# Design review: a minibinder for a Chloroflexota NUDIX protein

The target was a NUDIX domain-containing protein from Chloroflexota, possibly represented here by a single domain. The site combined an acidic strand end and turn, a neighboring loop and the last helix. All structures and effects on binding were computed, not measured.

Target sequence: MNKHHHHKPSGLKTNKIGNETCVICGQVMYLDPKLVVAAIISDDNGIILVKRAIEPGVGKWSFPSGYVNRGETLESAMSREVMEECGIKVSVGWVSGLYSTEGNPIVLAVFNVDWLSGKLKVNDSETTDVRVFPINQLPDLAFEHDKNIIQDWVNNLEMRNVSR

Starting binder, 86 residues: GRRRRGRFIEVRGNRSQTRRELAEDILDALIRARRRGNFSLRVSFEGRRLSRRELIILIQSIAARRGIPPEDVAAYVADFRRFLRS

This is the structural model for those sequences.
Amino acid sequence: MNKHHHHKPSGLKTNKIGNETCVICGQVMYLDPKLVVAAIISDDNGIILVKRAIEPGVGKWSFPSGYVNRGETLESAMSREVMEECGIKVSVGWVSGLYSTEGNPIVLAVFNVDWLSGKLKVNDSETTDVRVFPINQLPDLAFEHDKNIIQDWVNNLEMRNVSR
Amino acid sequence: GRRRRGRFIEVRGNRSQTRRELAEDILDALIRARRRGNFSLRVSFEGRRLSRRELIILIQSIAARRGIPPEDVAAYVADFRRFLRS
Repeated sequence: MNKHHHHKPSGLKTNKIGNETCVICGQVMYLDPKLVVAAIISDDNGIILVKRAIEPGVGKWSFPSGYVNRGETLESAMSREVMEECGIKVSVGWVSGLYSTEGNPIVLAVFNVDWLSGKLKVNDSETTDVRVFPINQLPDLAFEHDKNIIQDWVNNLEMRNVSR
Repeated sequence: GRRRRGRFIEVRGNRSQTRRELAEDILDALIRARRRGNFSLRVSFEGRRLSRRELIILIQSIAARRGIPPEDVAAYVADFRRFLRS
């Protein structure tokens, strides 16, 4: 007799939110949300965006971003993804926002990220280009919500006092 | 506060201002400097300096909200960079 929860699942039901329930014992098996980190990285000219090579939004621009691996800190995941996609070393700063949408398993954490060193270059096959854009001249963005995310980040910058 | 003197316009930030308020003062000064021609801008604030990068982002955002054309915004940002280098 096998146990994770004392027997092999021979039948699982999915409820409306995607969780599975064992038909033998009634134990609920919770599905984890998918955690994605994204970086807003600025210099004197604007923000860094990457041009997508894969769906959704092939040929359009988005933040450097990626999934957090199990056991990885958010900051480590963010630094790793930026190096993979942009070829630069960064310092991960404050959380600009957390975003989720009903029915979407993704939870998106957006960070303000500081460029430490290195030159922009494409480092992976999921990206065809990387560039800096003035926030008043954004390119065609891959995701509808990214414009609002940028505005939230700008609002965060605006409302801080000058004094430190 | 901002001061105007001879060859340049000075913008001084203080502890009571938000970053948006300072960036609005800087943008106003950049507009005036261009209108008058050949004026320089100096920016200072109590305590430690604000990031030039962050101020440029805020100037771009404020100018866009005011409906300033992108080419004019680019010119104001270029002037801001030049003034801070000196």

The binder's second helix lay across the target's Ser42–Gly46 turn, Pro134–Gln137 loop and helical residues Trp153, Leu157 and Glu158. Its first helix met Glu158, and its third reached the turn and loop. Each step applied several changes to the template, the best binder so far, so none was tested alone.

## The Pro134–Gln137 loop

Step 1 combined N14M, R15Q and Q17T, in a binder loop without steady target contacts, with Q60Y in the second helix. Gln60 had hydrogen-bonded to the target backbone at Asn45 and Ile135 and rested against Pro134. The variant ranked far lower and could not be placed reliably. A rigid tyrosine may have been unable to reproduce those bonds.

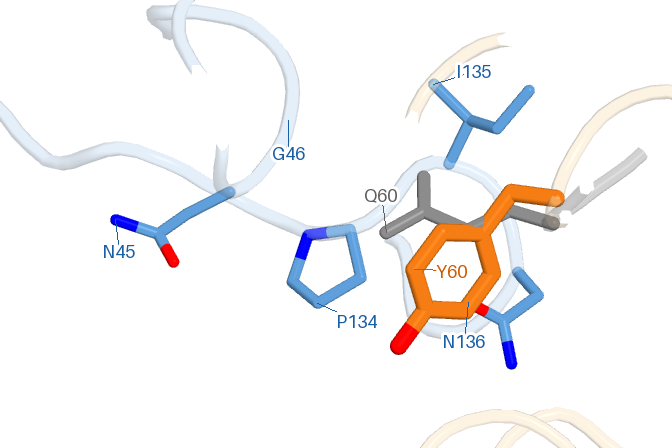
Q60Y overlaid on the template's pose near the target's Asn45, Pro134 and Ile135, with the old side chain gray, the new one orange and target residues blue. Dashes in these pictures mark polar contacts in a single prediction; the text counts only contacts that most of the models share.

Step 2 tried R19H, I57P, Q60I and V73R. Arg19 had met the target's Glu158, Ile57 had nestled against Ile135, Trp153 and Leu157, Gln60 had its backbone partners, and Val73 had grazed Asn136. Computed binding fell sharply, with no dependable pose. Proline probably disrupted the second helix, and isoleucine could not supply glutamine's hydrogen bonds.

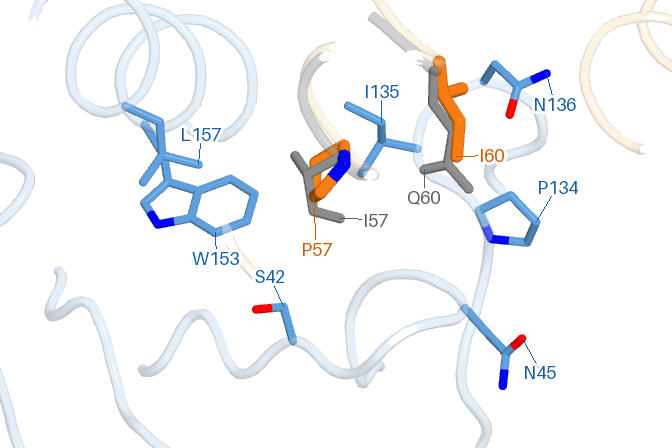
I57P and Q60I overlaid on the template's pose near the target's Asn45, Ile135, Trp153 and Leu157.

Step 3 made R5N and R49P at loop positions without steady contacts, along with Q60R and S61A. Gln60 had bridged the target's turn and loop, while Ser61 had brushed Ile135, Val154 and Glu158. This was a better predicted binder and became the template. Arg60 lay against Pro134 and hydrogen-bonded to Asn136, and binder Arg19 reached the target backbone at Arg164, although Ile57 lost some packing. Arginine's long stem and polar tip plausibly suited the loop.

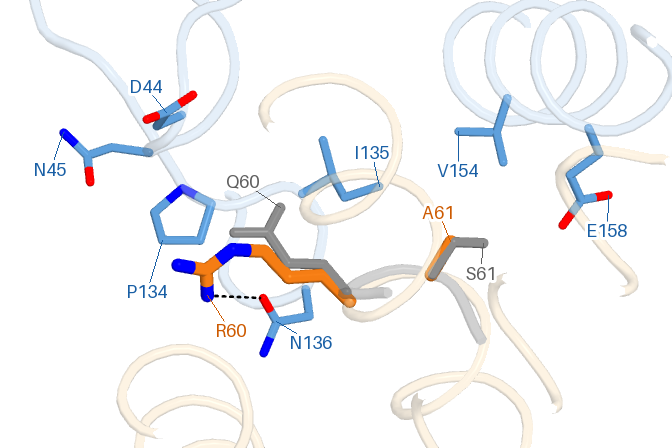
Q60R and S61A beside the target's Pro134, Ile135, Asn136 and Val154.

## The target's last helix and tail

Step 4 introduced R19A, R53H, L58A and A61K. Arg19 had bonded to the target backbone at Arg160 and Arg164, Arg53 had hydrogen-bonded to Ser42, Leu58 had leaned on Glu158, and Ala61 had skimmed Ile135 and Val154. Predicted binding was greatly reduced, and the pose became uncertain. The alanines likely removed useful surface, while lysine may have crowded position 61.

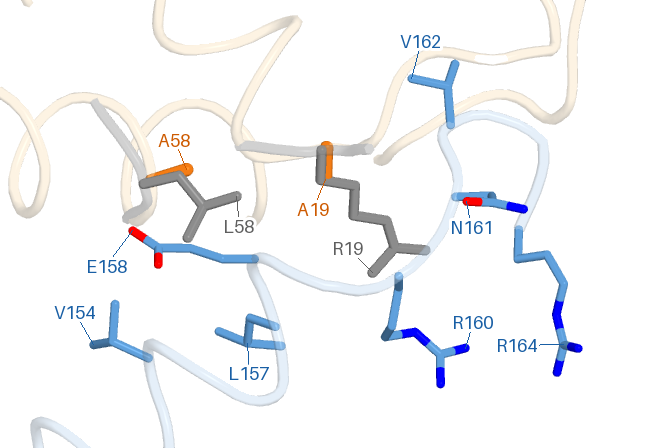
R19A and L58A overlaid on the template's pose near the target's Leu157, Glu158, Arg160 and Arg164.

In step 5 the changes were Q17L, R20P, R52S and R60E. Gln17 and Arg20 had made backbone hydrogen bonds with the target's Val162 and Glu158, Arg52 a salt bridge with Asp44, and Arg60 a hydrogen bond with Asn136. The set was computed to be strongly unfavorable, leaving no trustworthy pose. Losing arginines and adding glutamate probably suited this acidic site poorly, and proline lacks a backbone hydrogen-bond donor.

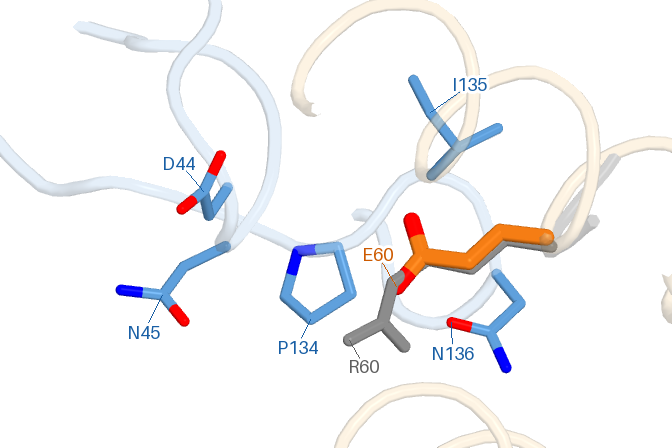
R60E beside the target's Asp44, Pro134 and Asn136.

Step 6 brought together R19N, L50I, R53K and R60Y. Arg19 had lain against the target's like-charged Arg160, Leu50 against Val162, Arg53 against Ser42 and Asp43, and Arg60 against Pro134 and Asn136. The design ranked lower. Asn19 bonded to the target backbone at Leu157, Glu158 and Arg160, and Lys53 formed a salt bridge with Asp114. However, Ile50 lost Val162 and Tyr60 made no hydrogen bond to Asn136, which may have outweighed those gains.

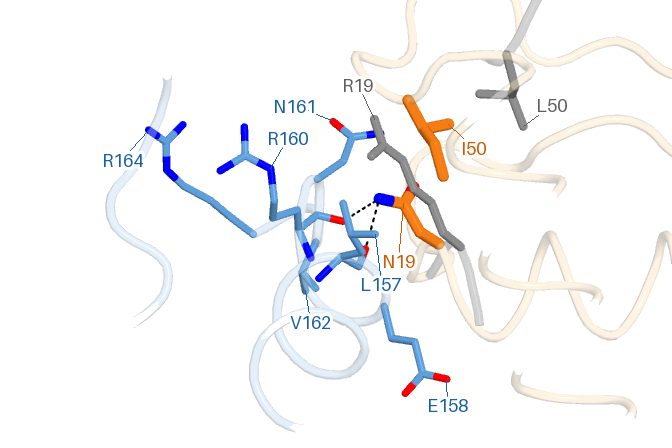
R19N and L50I near the target's Leu157, Glu158, Arg160 and Val162.

Step 7 tested Q17N, E54K, L58I and R65H. Gln17 had paired with the target backbone at Val162, Glu54 had touched Leu157, and Leu58 and Arg65 had met Glu158, the latter through a salt bridge. Computed binding dropped steeply, without a credible pose. Mostly neutral histidine would be a weak substitute in that bridge, and isoleucine's branching may have fitted less well.

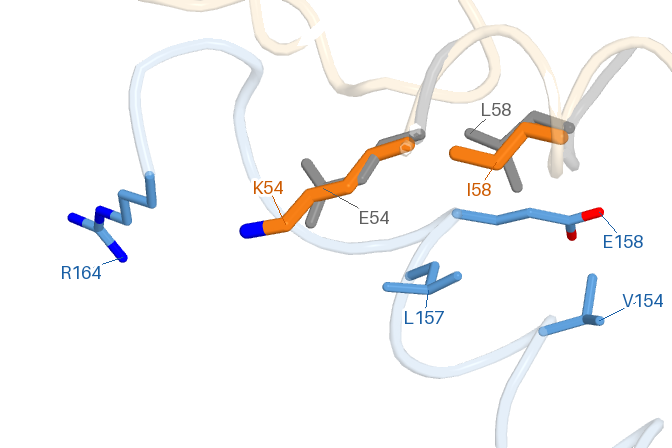
L58I and E54K beside the target's Val154, Leu157 and Glu158.

Step 8 comprised T18S, R19M, R53E and L58F. Thr18 had brushed the target from Glu158 to Val162, Arg19 had bonded to the tail's backbone, Arg53 had engaged Ser42 and Asp43, and Leu58 had covered Glu158. The result was a much poorer predicted binder whose position was unresolved. Repulsion between the new glutamate and the target's aspartates was a likely contributor.

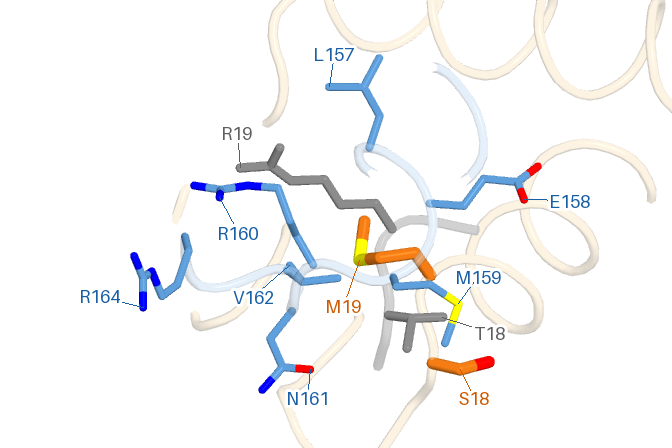
R19M and T18S overlaid on the template's pose along the target's Leu157–Val162 stretch.

Step 9 applied S16G, R19N, R53K and I62A. Ser16 and Ile62 had only grazed the target's Asn161 and Glu158, while Arg19 had sat by Arg160 and Arg53 by Ser42. Predicted binding improved, making this the template. Asn19 bonded to the backbone at Leu157, Glu158 and Arg160, apparently capping the target helix without arginine's charge conflict. Lys53 bonded to Ser42 and bridged to Asp114, and binder Glu54 and Arg81 gained salt bridges with Arg160 and Asp44. Since step 6 shared R19N and R53K, the accompanying changes evidently mattered.

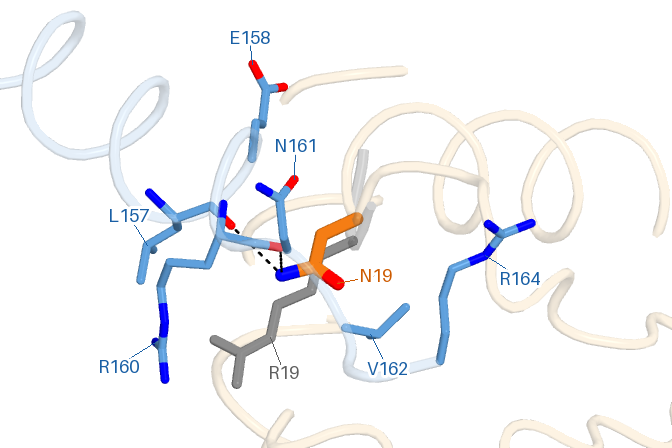
R19N beside the target's Leu157, Glu158 and Arg160.

Step 10 involved R15A, N19E, R20N and E54Y. Arg15 had skimmed the target's tail, Asn19 had capped its helix, Arg20 had met Glu158, and Glu54 had paired with Arg160. The variant ranked far lower, with no reliable placement. Glutamate could not donate asparagine's side-chain hydrogen bonds and would probably be repelled by the negative end of the helix.

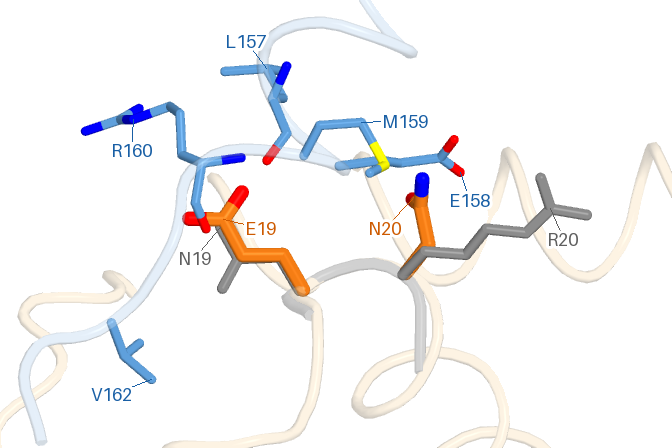
N19E and R20N overlaid on the template's pose near the target's Leu157, Glu158 and Arg160.

## The edges of the interface

Step 11 combined R15K, E54D, R65H and P70D. Arg15 had lightly touched the target's tail, Glu54 and Arg65 had formed salt bridges with Arg160 and Glu158, and Pro70 had rested on Gln137. Computed binding went down. Asp70 added a hydrogen bond to Asn136, but Asp54 and His65 made neither bridge, and binder Lys53 lost its bridge to Asp114. The combined loss of charge pairing may explain the decline.

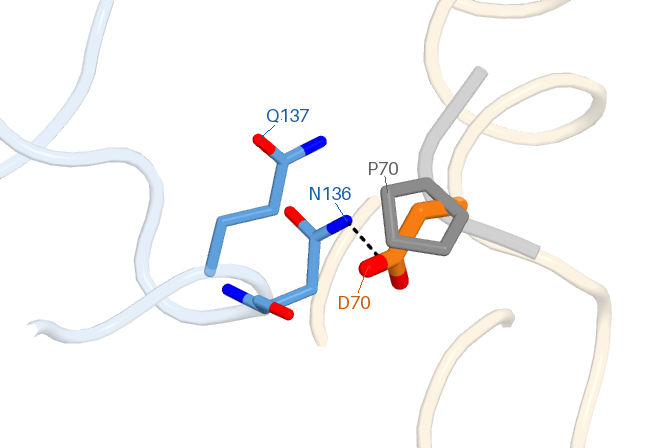
P70D beside the target's Asn136 and Gln137.

Step 12 made R15M, Q17L, R20E and R81K. Positions 15 and 17 had little or no contact, Arg20 had lain against the target's Glu158, and Arg81 had hydrogen-bonded to Asp44 and Asn45, also forming a salt bridge with Asp44. Predicted binding was sharply reduced. Glu20 now put negative charge beside Glu158, and Lys81 kept the Asn45 bond but only rested against Asp44. Both effects plausibly contributed.

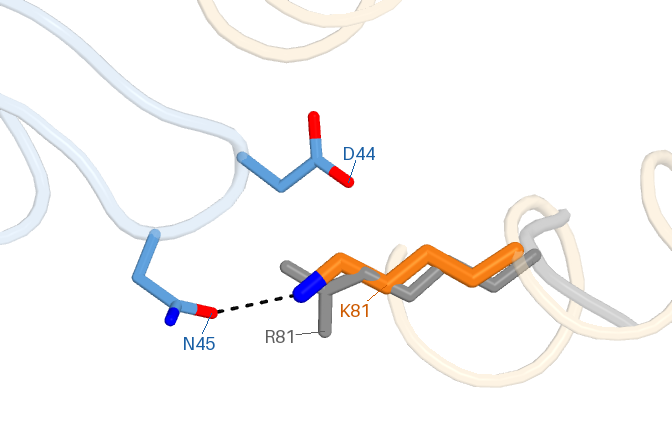
R81K beside the target's Asp44 and Asn45.

Step 13 tried N19D, R48L, K53N and L58Y. Asn19 had capped the target helix, Arg48 had touched Val162, Lys53 had engaged Ser42 and the nearby aspartates, and Leu58 had covered Leu157 and Glu158. The combination was computed to be very unfavorable, and no clear pose emerged. Aspartate resembles asparagine in shape but lacks its donor group, and Asn53 gave up both reach and charge.

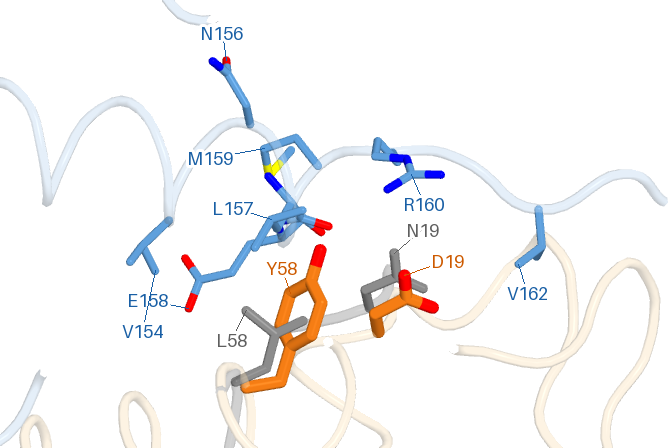
N19D and L58Y overlaid on the template's pose near the target's Val154, Leu157 and Glu158.

Step 14 introduced R35A and L41V, at binder positions without steady contacts, plus E54D and A64L. Glu54 had touched the target's Leu157 and paired with Arg160, while Ala64 had just reached Asn136. The design ranked higher and became the template. Leu64 settled against Asn136, perhaps filling spare room. Asp54 only grazed Leu157, and the bridges to Arg160 and Asp114 disappeared. The same losses had occurred in step 11, so they alone could not explain either result.

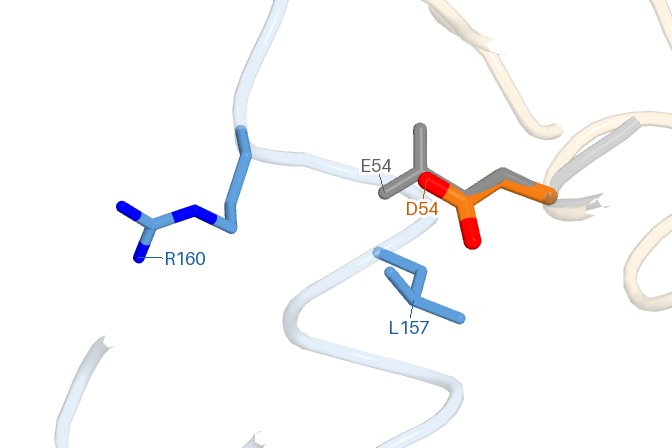
E54D beside the target's Leu157 and Arg160.

## Glu158 and the Ser42–Asn45 turn

Step 15 tested N19R, R20D, P49Q and L50W. Asn19 had bonded to the target backbone at Leu157 and Glu158, Arg20 had lain against Glu158, Pro49 had touched Asn161, and Leu50 had no steady partner. Computed binding went far down, with the pose in doubt. Arg19 had been tolerated earlier, so suspicion fell more on the other changes, particularly an acid beside Glu158.

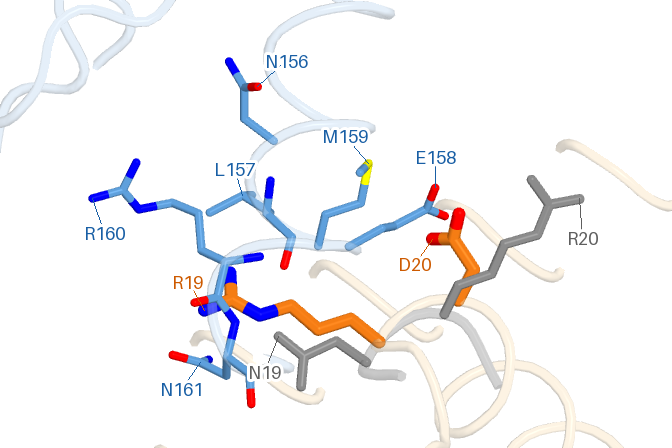
N19R and R20D overlaid on the template's pose near the target's Leu157, Glu158 and Arg160.

Step 16 consisted of L50I, K53L, I56V and L58A. Leu50 had no lasting contact, but Lys53 had hydrogen-bonded to the target's Ser42, Ile56 had rested on Asp44, and Leu58 had covered Leu157 and Glu158. This was a far poorer predicted binder and could not be docked convincingly. Leucine removed a charge from the acidic turn, and the smaller side chains probably left gaps.

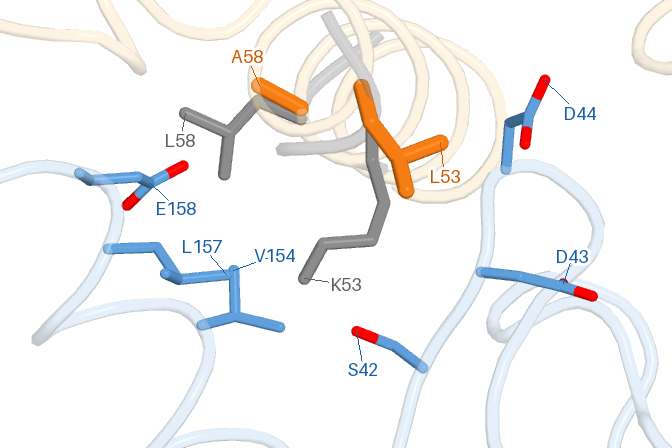
K53L and L58A overlaid on the template's pose near the target's Ser42, Asp43, Leu157 and Glu158.

Step 17 applied R20L, K53M, D54F and R81K. Arg20 had met the target's Glu158, Lys53 had engaged Ser42 and Asp43, Asp54 had brushed Leu157, and Arg81 had bonded to Asp44 and Asn45. The variant ranked much lower and had no dependable pose. Methionine approximates lysine's shape without its charge, so nonpolar surface probably could not replace the polar contacts here.

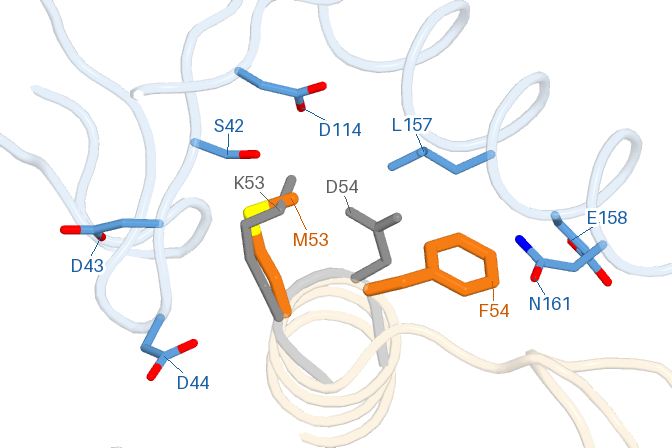
K53M and D54F overlaid on the template's pose near the target's Ser42, Asp43, Asp114 and Leu157.

## What the predictions favor

The best design came from step 14 and also carried the changes from steps 3 and 9. It ranked far higher than the starting binder, with a confidently modelled interface.

Final binder: GRRRNGRFIEVRGNRGQTNRELAEDILDALIRARARGNFSVRVSFEGRPLSRKDLIILIRAAALRRGIPPEDVAAYVADFRRFLRS

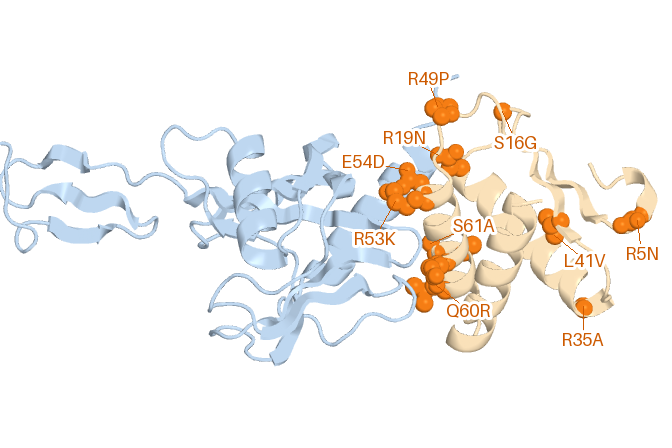
The final complex, with the target pale blue, the binder pale orange and side chains that differ from the start shown as orange spheres.

Although no change was isolated, the predictions favored positive, hydrogen-bonding side chains facing the target's acidic patches: lysine or arginine at binder position 53 and Arg81 at the Ser42–Asn45 turn, with Arg20 and Arg65 at Glu158. Binder Asn19 appeared well suited to the exposed backbone at the end of the target helix.

The modelled packing relied on binder Ile56 against the target's Asp44, Ile57 against Trp153, and Leu58 against Leu157 and Glu158. Along the target's Pro134–Gln137 loop, the best design placed Arg60, Leu64, Pro70 and Val73.

The predictions argued against acids at binder positions 19, 20, 53 and 60, neutral residues at 53, aromatic or positive residues at 54, and proline at 20 or 57. Every variant that replaced Leu58 also lost its modelled pose, making that leucine a sensible one to keep.